A binder at this site on N-(5'-phosphoribosyl)anthranilate isomerase, from a Gemmatimonadota bacterium, has to cover nonpolar side chains on strands and flanking helices while accommodating nearby glutamates and an arginine. The starting design was a 63-residue, three-helix minibinder. All structures and outcomes described here were computed, and none was measured.

Target sequence: MLIKICCIQSEGEVEMALAAGATHPGLVASTPSGPGPIPDERIASLVRVLPAHATPVLLTSRTHPEQIIQHVRSTGARAVQIVQEVPVAVRNAVRGALPGVDILQVVHIIGPESLEEARRASVASDYVLLDSGRPSATTRELGGTGHTHDWAVSARIVSEVQVPVFLAGGLKPEKVGEAVRAVGPAGVALGES

Starting binder: MKYEDLTDEEKALVASYLASLIEKERDPEGFKKGKKNFREQLKKNPESKKRIEKYLKSVKVLF

Folding the sequences together gives this model.
Amino acid sequence: MLIKICCIQSEGEVEMALAAGATHPGLVASTPSGPGPIPDERIASLVRVLPAHATPVLLTSRTHPEQIIQHVRSTGARAVQIVQEVPVAVRNAVRGALPGVDILQVVHIIGPESLEEARRASVASDYVLLDSGRPSATTRELGGTGHTHDWAVSARIVSEVQVPVFLAGGLKPEKVGEAVRAVGPAGVALGES
Amino acid sequence: MKYEDLTDEEKALVASYLASLIEKERDPEGFKKGKKNFREQLKKNPESKKRIEKYLKSVKVLF
């Protein structure tokens, strides 16, 4: 199973993530909002101390292919997580410019329509990352029905797309075991408040 | 004992606890909840508890 641990901010946190079995330490770029951003200079320094078997993942909110390409090159990350939906042409351009860099395309699970979005997201991606936690979904745990519905959609996505899938979105100790059983993901993404 | 000897569920459970430990200084209340809930999950499966505890001891992580 692949383990992505997001929001790594220091060398001490890198060491702890690796002890947790992290295959994909997540490094969050400076953005107007979002958990755990660090400066690009800090990202680059953390990448340099990571072992060769770990895949540092740059989380970027940039959507223009040249901006994404430059961001990956300046940080030295070996993977990029594109947090916003972008056209396949953007991923094709990034993939063509950065052949040794894995692309993780985020899909926010909002309902059955997310299956078609995941199909599009899988094209020219190395991974699809499913995030069932939306910024406006503060009530997603109320009644429990939204939570169960999201996992059913996520399980269909895992069975239908041709690339490995990371499951994300509030995977705390009390839920993560059930989520892994229900969804069957290739990996889990952890680490945010 | 090595991390890859754990089942996928056990790997995910260990990783979810250690992710909350990484955030302990930034979110001490979330860490307290995560630790409590991790211990509760271990009680539900005694064989997983033994394997996970052996692993955490081998990498010198307290729980």

## Round 1

Binder Tyr3, which lay against target Ile3, Ala20 and Gly21, went to Ala. The other swaps were Asp8 to Val, beside target Met1, and Tyr17 to Val, at the edge of target Pro173. No real difference was predicted, and the starting design stayed. Ala3 made no lasting contact, while Val8 still met Met1, suggesting that the Tyr3 ring was dispensable.

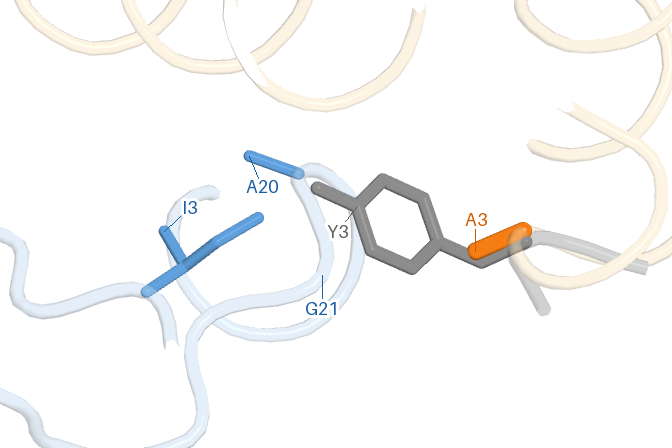
Tyr3 to Ala, with the old side chain gray, the new one orange, and target Ile3, Ala20 and Gly21 blue. Throughout, dashed lines are the polar contacts of just the one model drawn; a bond that most other predictions lack is treated as absent in the text.

## Round 2

The swaps were Leu13 to Ala, Ala15 to Pro and Asn37 to Asp, at residues that touched target Pro173, Ile3 and Glu174, respectively. They were expected to hurt badly. No reliable binding arrangement emerged. Proline may have disrupted the binder's first helix, and Asp37 may have repelled the glutamate that asparagine had hydrogen-bonded.

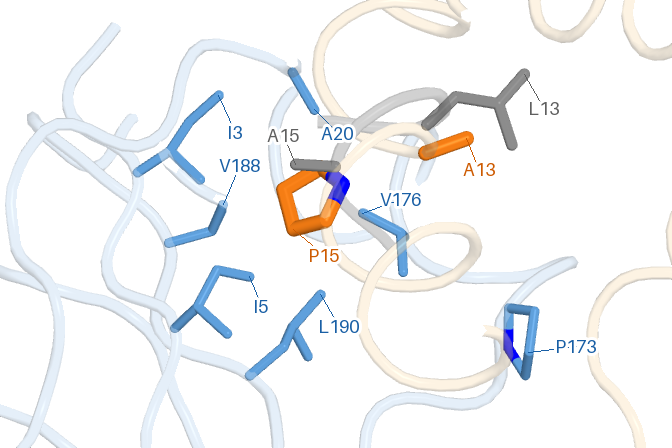
Ala15 to Pro and Leu13 to Ala, near target Ile3, Pro173 and Val176.

## Round 3

Asp8 to Ile, beside target Met1, came with Glu9 to Trp and Arg26 to Tyr, which replaced the salt-bridge partners of target Arg181 and Glu13. This set was expected to hurt severely. The binder could not be placed with confidence, plausibly because a charge pair had gone from each end of its first helix.

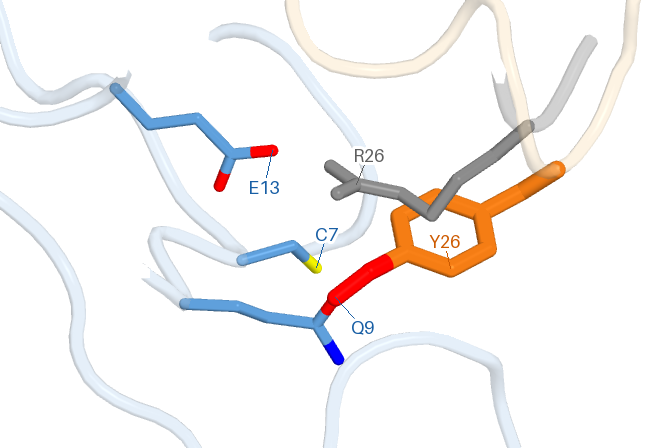
Arg26 to Tyr, with target Cys7, Gln9 and Glu13.

## Round 4

Asp8 to Phe, Glu9 to Gln and Leu18 to Trp changed residues resting on target Met1, Arg181 and Ala20, respectively. The prediction was that they would hurt greatly. The binder's position became uncertain, perhaps through added aromatic bulk and the loss of Glu9's charge.

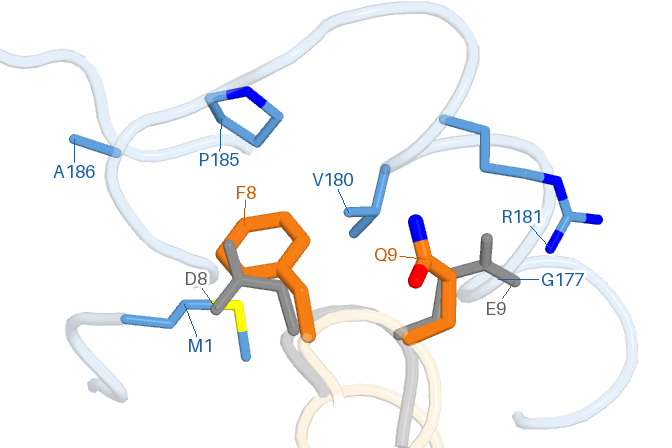
Asp8 to Phe and Glu9 to Gln, near target Met1, Val180 and Arg181.

## Round 5

This round combined Leu13 to Tyr, Glu23 to Met and Glu25 to Asp. Leu13 had touched target Pro173, Glu23 had hydrogen-bonded to target Glu192's backbone, and Glu25 had no stable partner. Together the swaps were expected to hurt considerably. Tyr13 lay against target Val176 and Gly177, and Met23 made no lasting contact. The shifted packing or the missing hydrogen bond could have been responsible.

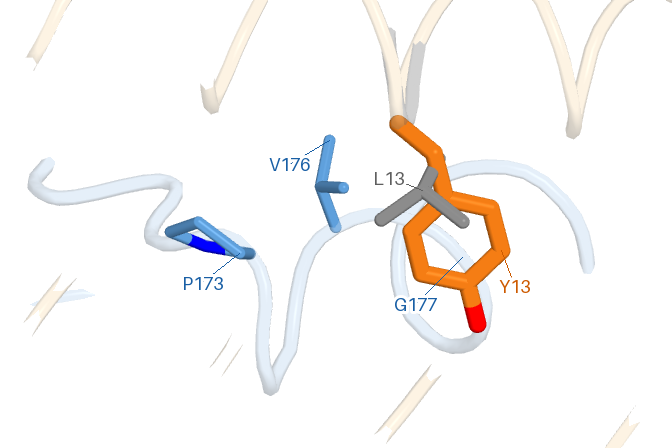
Leu13 to Tyr, with target Pro173, Val176 and Gly177.

## Round 6

The binder's Leu18 went to Ala, Ala19 to His and Phe38 to Leu; they had contacted target Ala20, Leu190 and Pro173, respectively. The combination was expected to help and became the best design so far. His19 reached target Ile5, Leu190 and Gly191, while Ala18 and Leu38 only grazed the surface. Binder Val14 gained target Ala20, binder Ala15 gained Leu190, and binder Ser16 hydrogen-bonded to target Leu171's backbone. Histidine probably filled space over the strands while the smaller residues let the helix settle, though their effects were not separated.

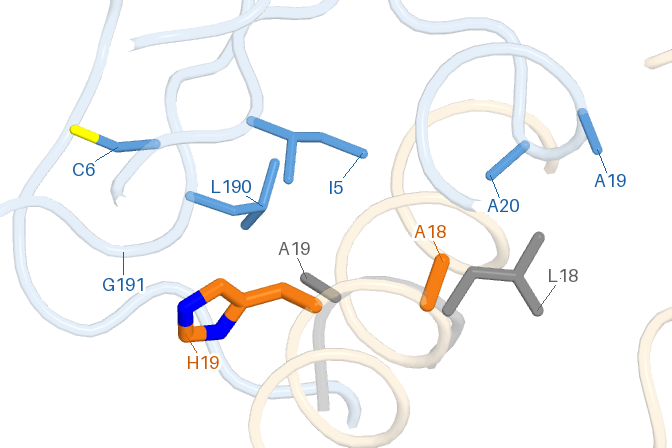
Ala19 to His and Leu18 to Ala, near target Ile5, Ala20, Leu190 and Gly191.

## Round 7

Asp8 to Glu, beside target Met1, accompanied Ala18 to Phe and His19 to Ala. Ala18 had brushed target Ile5 and Ala20, and His19 had covered Ile5, Leu190 and Gly191. These swaps were expected to hurt badly. Phe18 gained packing, but the binder's Ala19 kept only Leu190, and the previous gains at binder positions 14 to 16 vanished. This supported the idea that the helix fitted better with a small residue at 18 and histidine at 19.

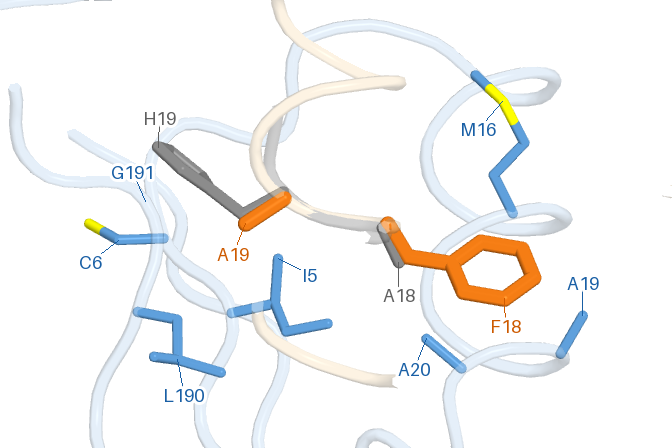
His19 to Ala and Ala18 to Phe, near target Ile5, Met16, Ala20 and Leu190.

## Round 8

The swaps were Ala12 to Leu, Ala15 to Leu and Tyr55 to Lys. Ala12 had sat on target Val176 and Val188, Ala15 on target Ile3 and Leu190, and Tyr55 had hydrogen-bonded to target Ala19's backbone. The trio was expected to hurt severely. Lys55 kept that bond and both leucines reached more neighbours, but binder Glu9 and Leu13 lost packing against target Arg181 and Val176. The larger side chains may have propped the helix away.

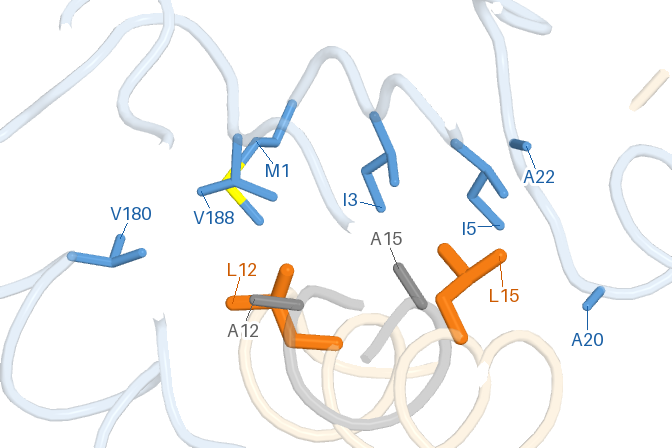
Ala15 to Leu and Ala12 to Leu, near target Met1, Ile3, Ala20 and Val188.

## Round 9

Ser16 to Leu and Gln41 to Glu replaced residues hydrogen-bonded to the target backbone at Leu171 and Glu174, while Leu62 to Met changed one without a regular partner. They were expected neither to help nor to hurt, and were not kept. Leu16 spread over target Leu171 to Pro173, Val176 and Leu190, while binder Asn37 let go of Glu174. New nonpolar packing may have offset the lost hydrogen bonds.

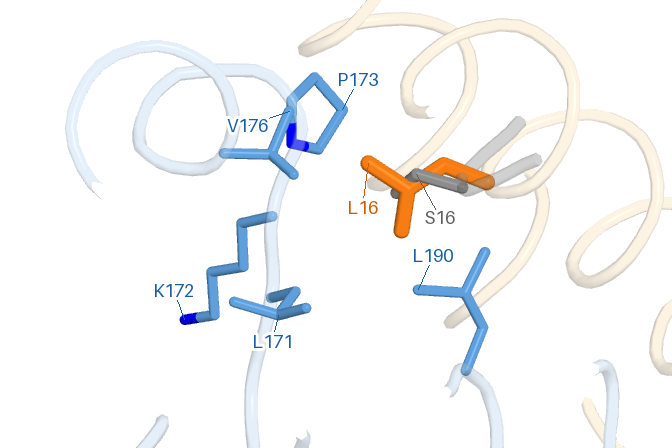
Ser16 to Leu, with target Leu171, Pro173, Val176 and Leu190.

## Round 10

Leu21 to Val, Gln41 to Glu and Val61 to Ile came next. Leu21 had rested on target Met16, Gln41 had bonded to target Glu174's backbone, and Val61 had skimmed target Ala19. Expected to help, all three were carried forward in the new best design so far. Val21 and Glu41 kept their neighbours, though the hydrogen bond went, and Ile61 lay against target Met16, Ala19 and Ala20. Better coverage of that nonpolar helix face by the binder's terminal loop was a likely reason, but no variant isolated it.

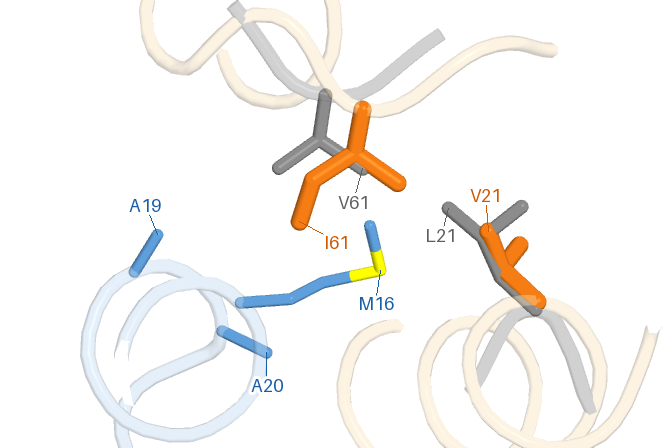
Val61 to Ile and Leu21 to Val, with target Met16, Ala19 and Ala20.

## Round 11

Tyr3 to Asn and Asp8 to Val altered the neighbours of target Gly21 and Met1, and Ala15 to Leu altered the residue over target Ile3 and Leu190. The set was expected to hurt greatly. Leu15 added target Ile5, but binder Leu13 lost its packing and binder Ser16 its hydrogen bond. Since positions 3 and 8 had tolerated swaps in round 1, crowding at 15 seemed the likeliest cause.

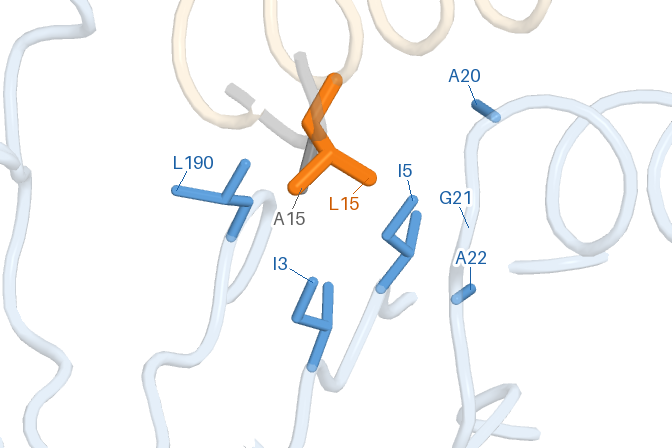
Ala15 to Leu, near target Ile3, Ile5 and Leu190.

## Round 12

Asp8 to Met and Val14 to Trp, beside target Met1 and Ala20, were combined with His19 to Ile, over target Ile5, Leu190 and Gly191. They were expected to hurt badly, and no dependable complex was obtained. Tryptophan may have been too large, or branched isoleucine a poor substitute for a flat ring, but there were no contacts to judge by.

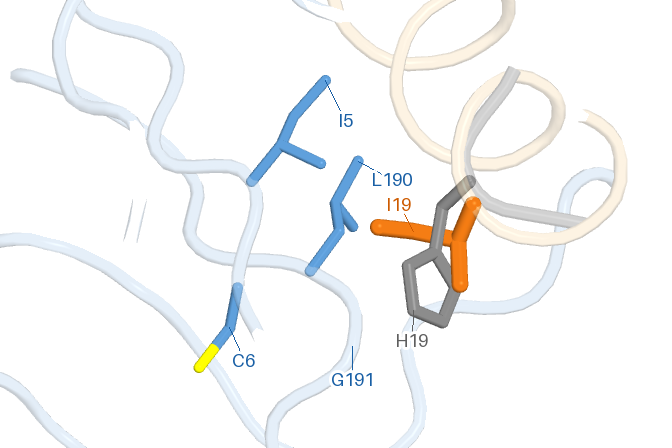
His19 to Ile, with target Ile5, Cys6, Leu190 and Gly191.

## Round 13

Ala15 to Gly, over target Ile3 and Leu190, came with Gly34 to Asn and Leu38 to Lys, both on the fringe of target Pro173. The prediction was that these would hurt substantially. Lys38 leaned on Pro173, but Gly15 hardly reached the target, and binder Ala12 and Ser16 lost target Val176. Removing alanine's methyl group may have cost both packing and helix stability.

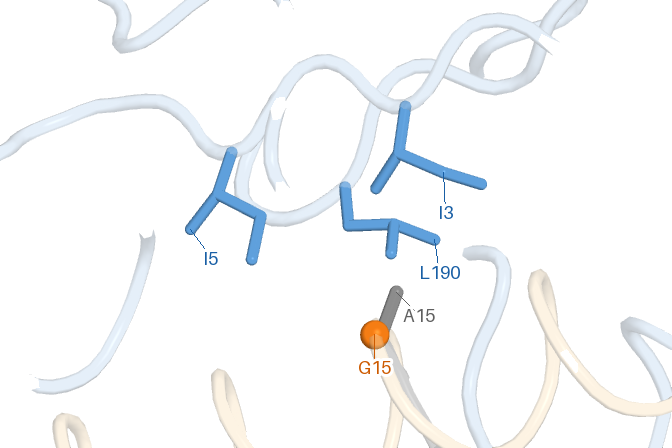
Ala15 to Gly, with target Ile3, Ile5 and Leu190.

## Round 14

The swaps were Leu13 to Met, Ala18 to Leu and Glu41 to Tyr. Leu13 had covered target Pro173 and Val176, Ala18 had brushed target Met16 and Ala20, and Glu41 had touched target Glu174. This combination was expected to hurt severely. Met13 made only glancing contact and Tyr41 none that lasted. Leu18 met Ala20, but binder Ala12, Val14 and Ala15 each lost packing, again suggesting that bulk at 18 unseated the helix.

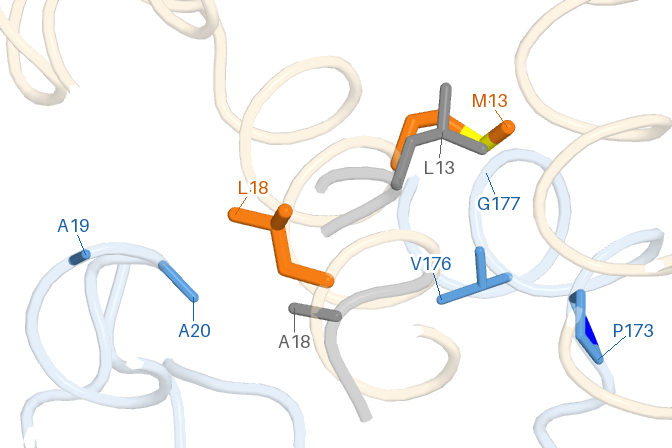
Leu13 to Met and Ala18 to Leu, near target Ala20, Pro173 and Val176.

## Round 15

Ala12 to Trp, over target Val176 and Val188, joined Ile22 to Phe, against target Glu13, Met16 and Ala17, and Glu41 to Gln, beside target Glu174. They were expected to hurt greatly. Trp12 touched a broad patch, yet binder Glu9 and Leu13 lost packing, as in round 8, and Gln41 came away from the target. The large ring probably acted as a wedge.

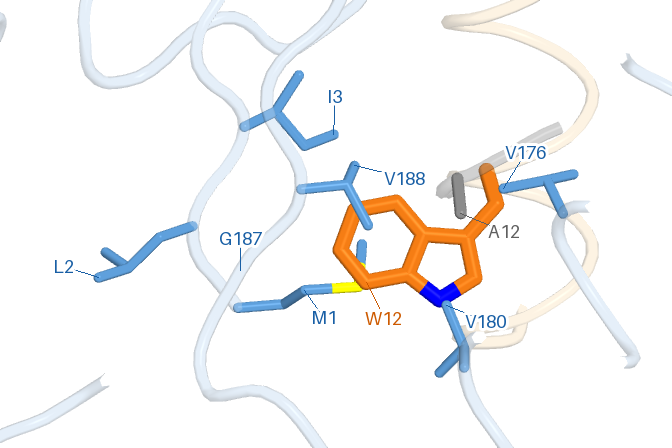
Ala12 to Trp, near target Met1, Ile3, Val176 and Val188.

## What the predictions favored

The best design overall came from round 10. It carried Leu18 to Ala, Ala19 to His, Leu21 to Val, Phe38 to Leu, Gln41 to Glu and Val61 to Ile, and its interface was predicted with confidence.

Final binder: MKYEDLTDEEKALVASYAHSVIEKERDPEGFKKGKKNLREELKKNPESKKRIEKYLKSVKILF

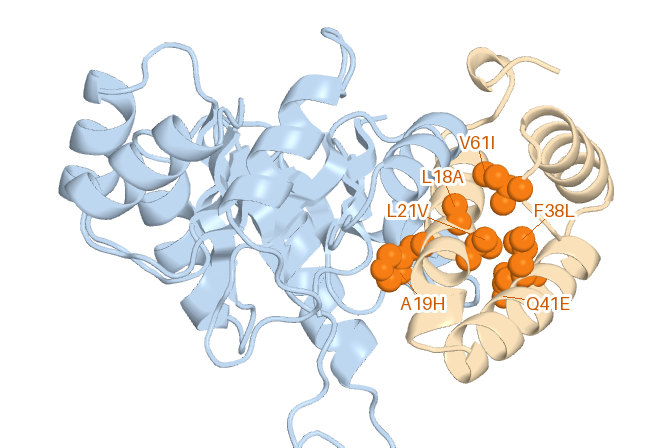
The final complex, with the target pale blue, the binder pale orange and the side chains that differ from the start as orange spheres.

Because swaps always came in groups, preferences at single positions remained inferences. The predictions favored a closely seated first helix, with alanine at binder positions 12, 15 and 18, leucine at 13 against target Pro173 and Val176, and histidine at 19 over target Ile5, Leu190 and Gly191. Binder Glu9 and Arg26 bracketed this core with salt bridges to target Arg181 and Glu13. Branched nonpolar residues at binder positions 21, 22 and 61 covered the target helix around Met16.

The predictions disfavored designs with extra bulk at 12, 15 or 18, proline or glycine at 15, replacements for Leu13 or His19, or missing salt bridges. Above all, they argued against enlarging one side chain for extra contact when its neighbours lost their own packing as a result.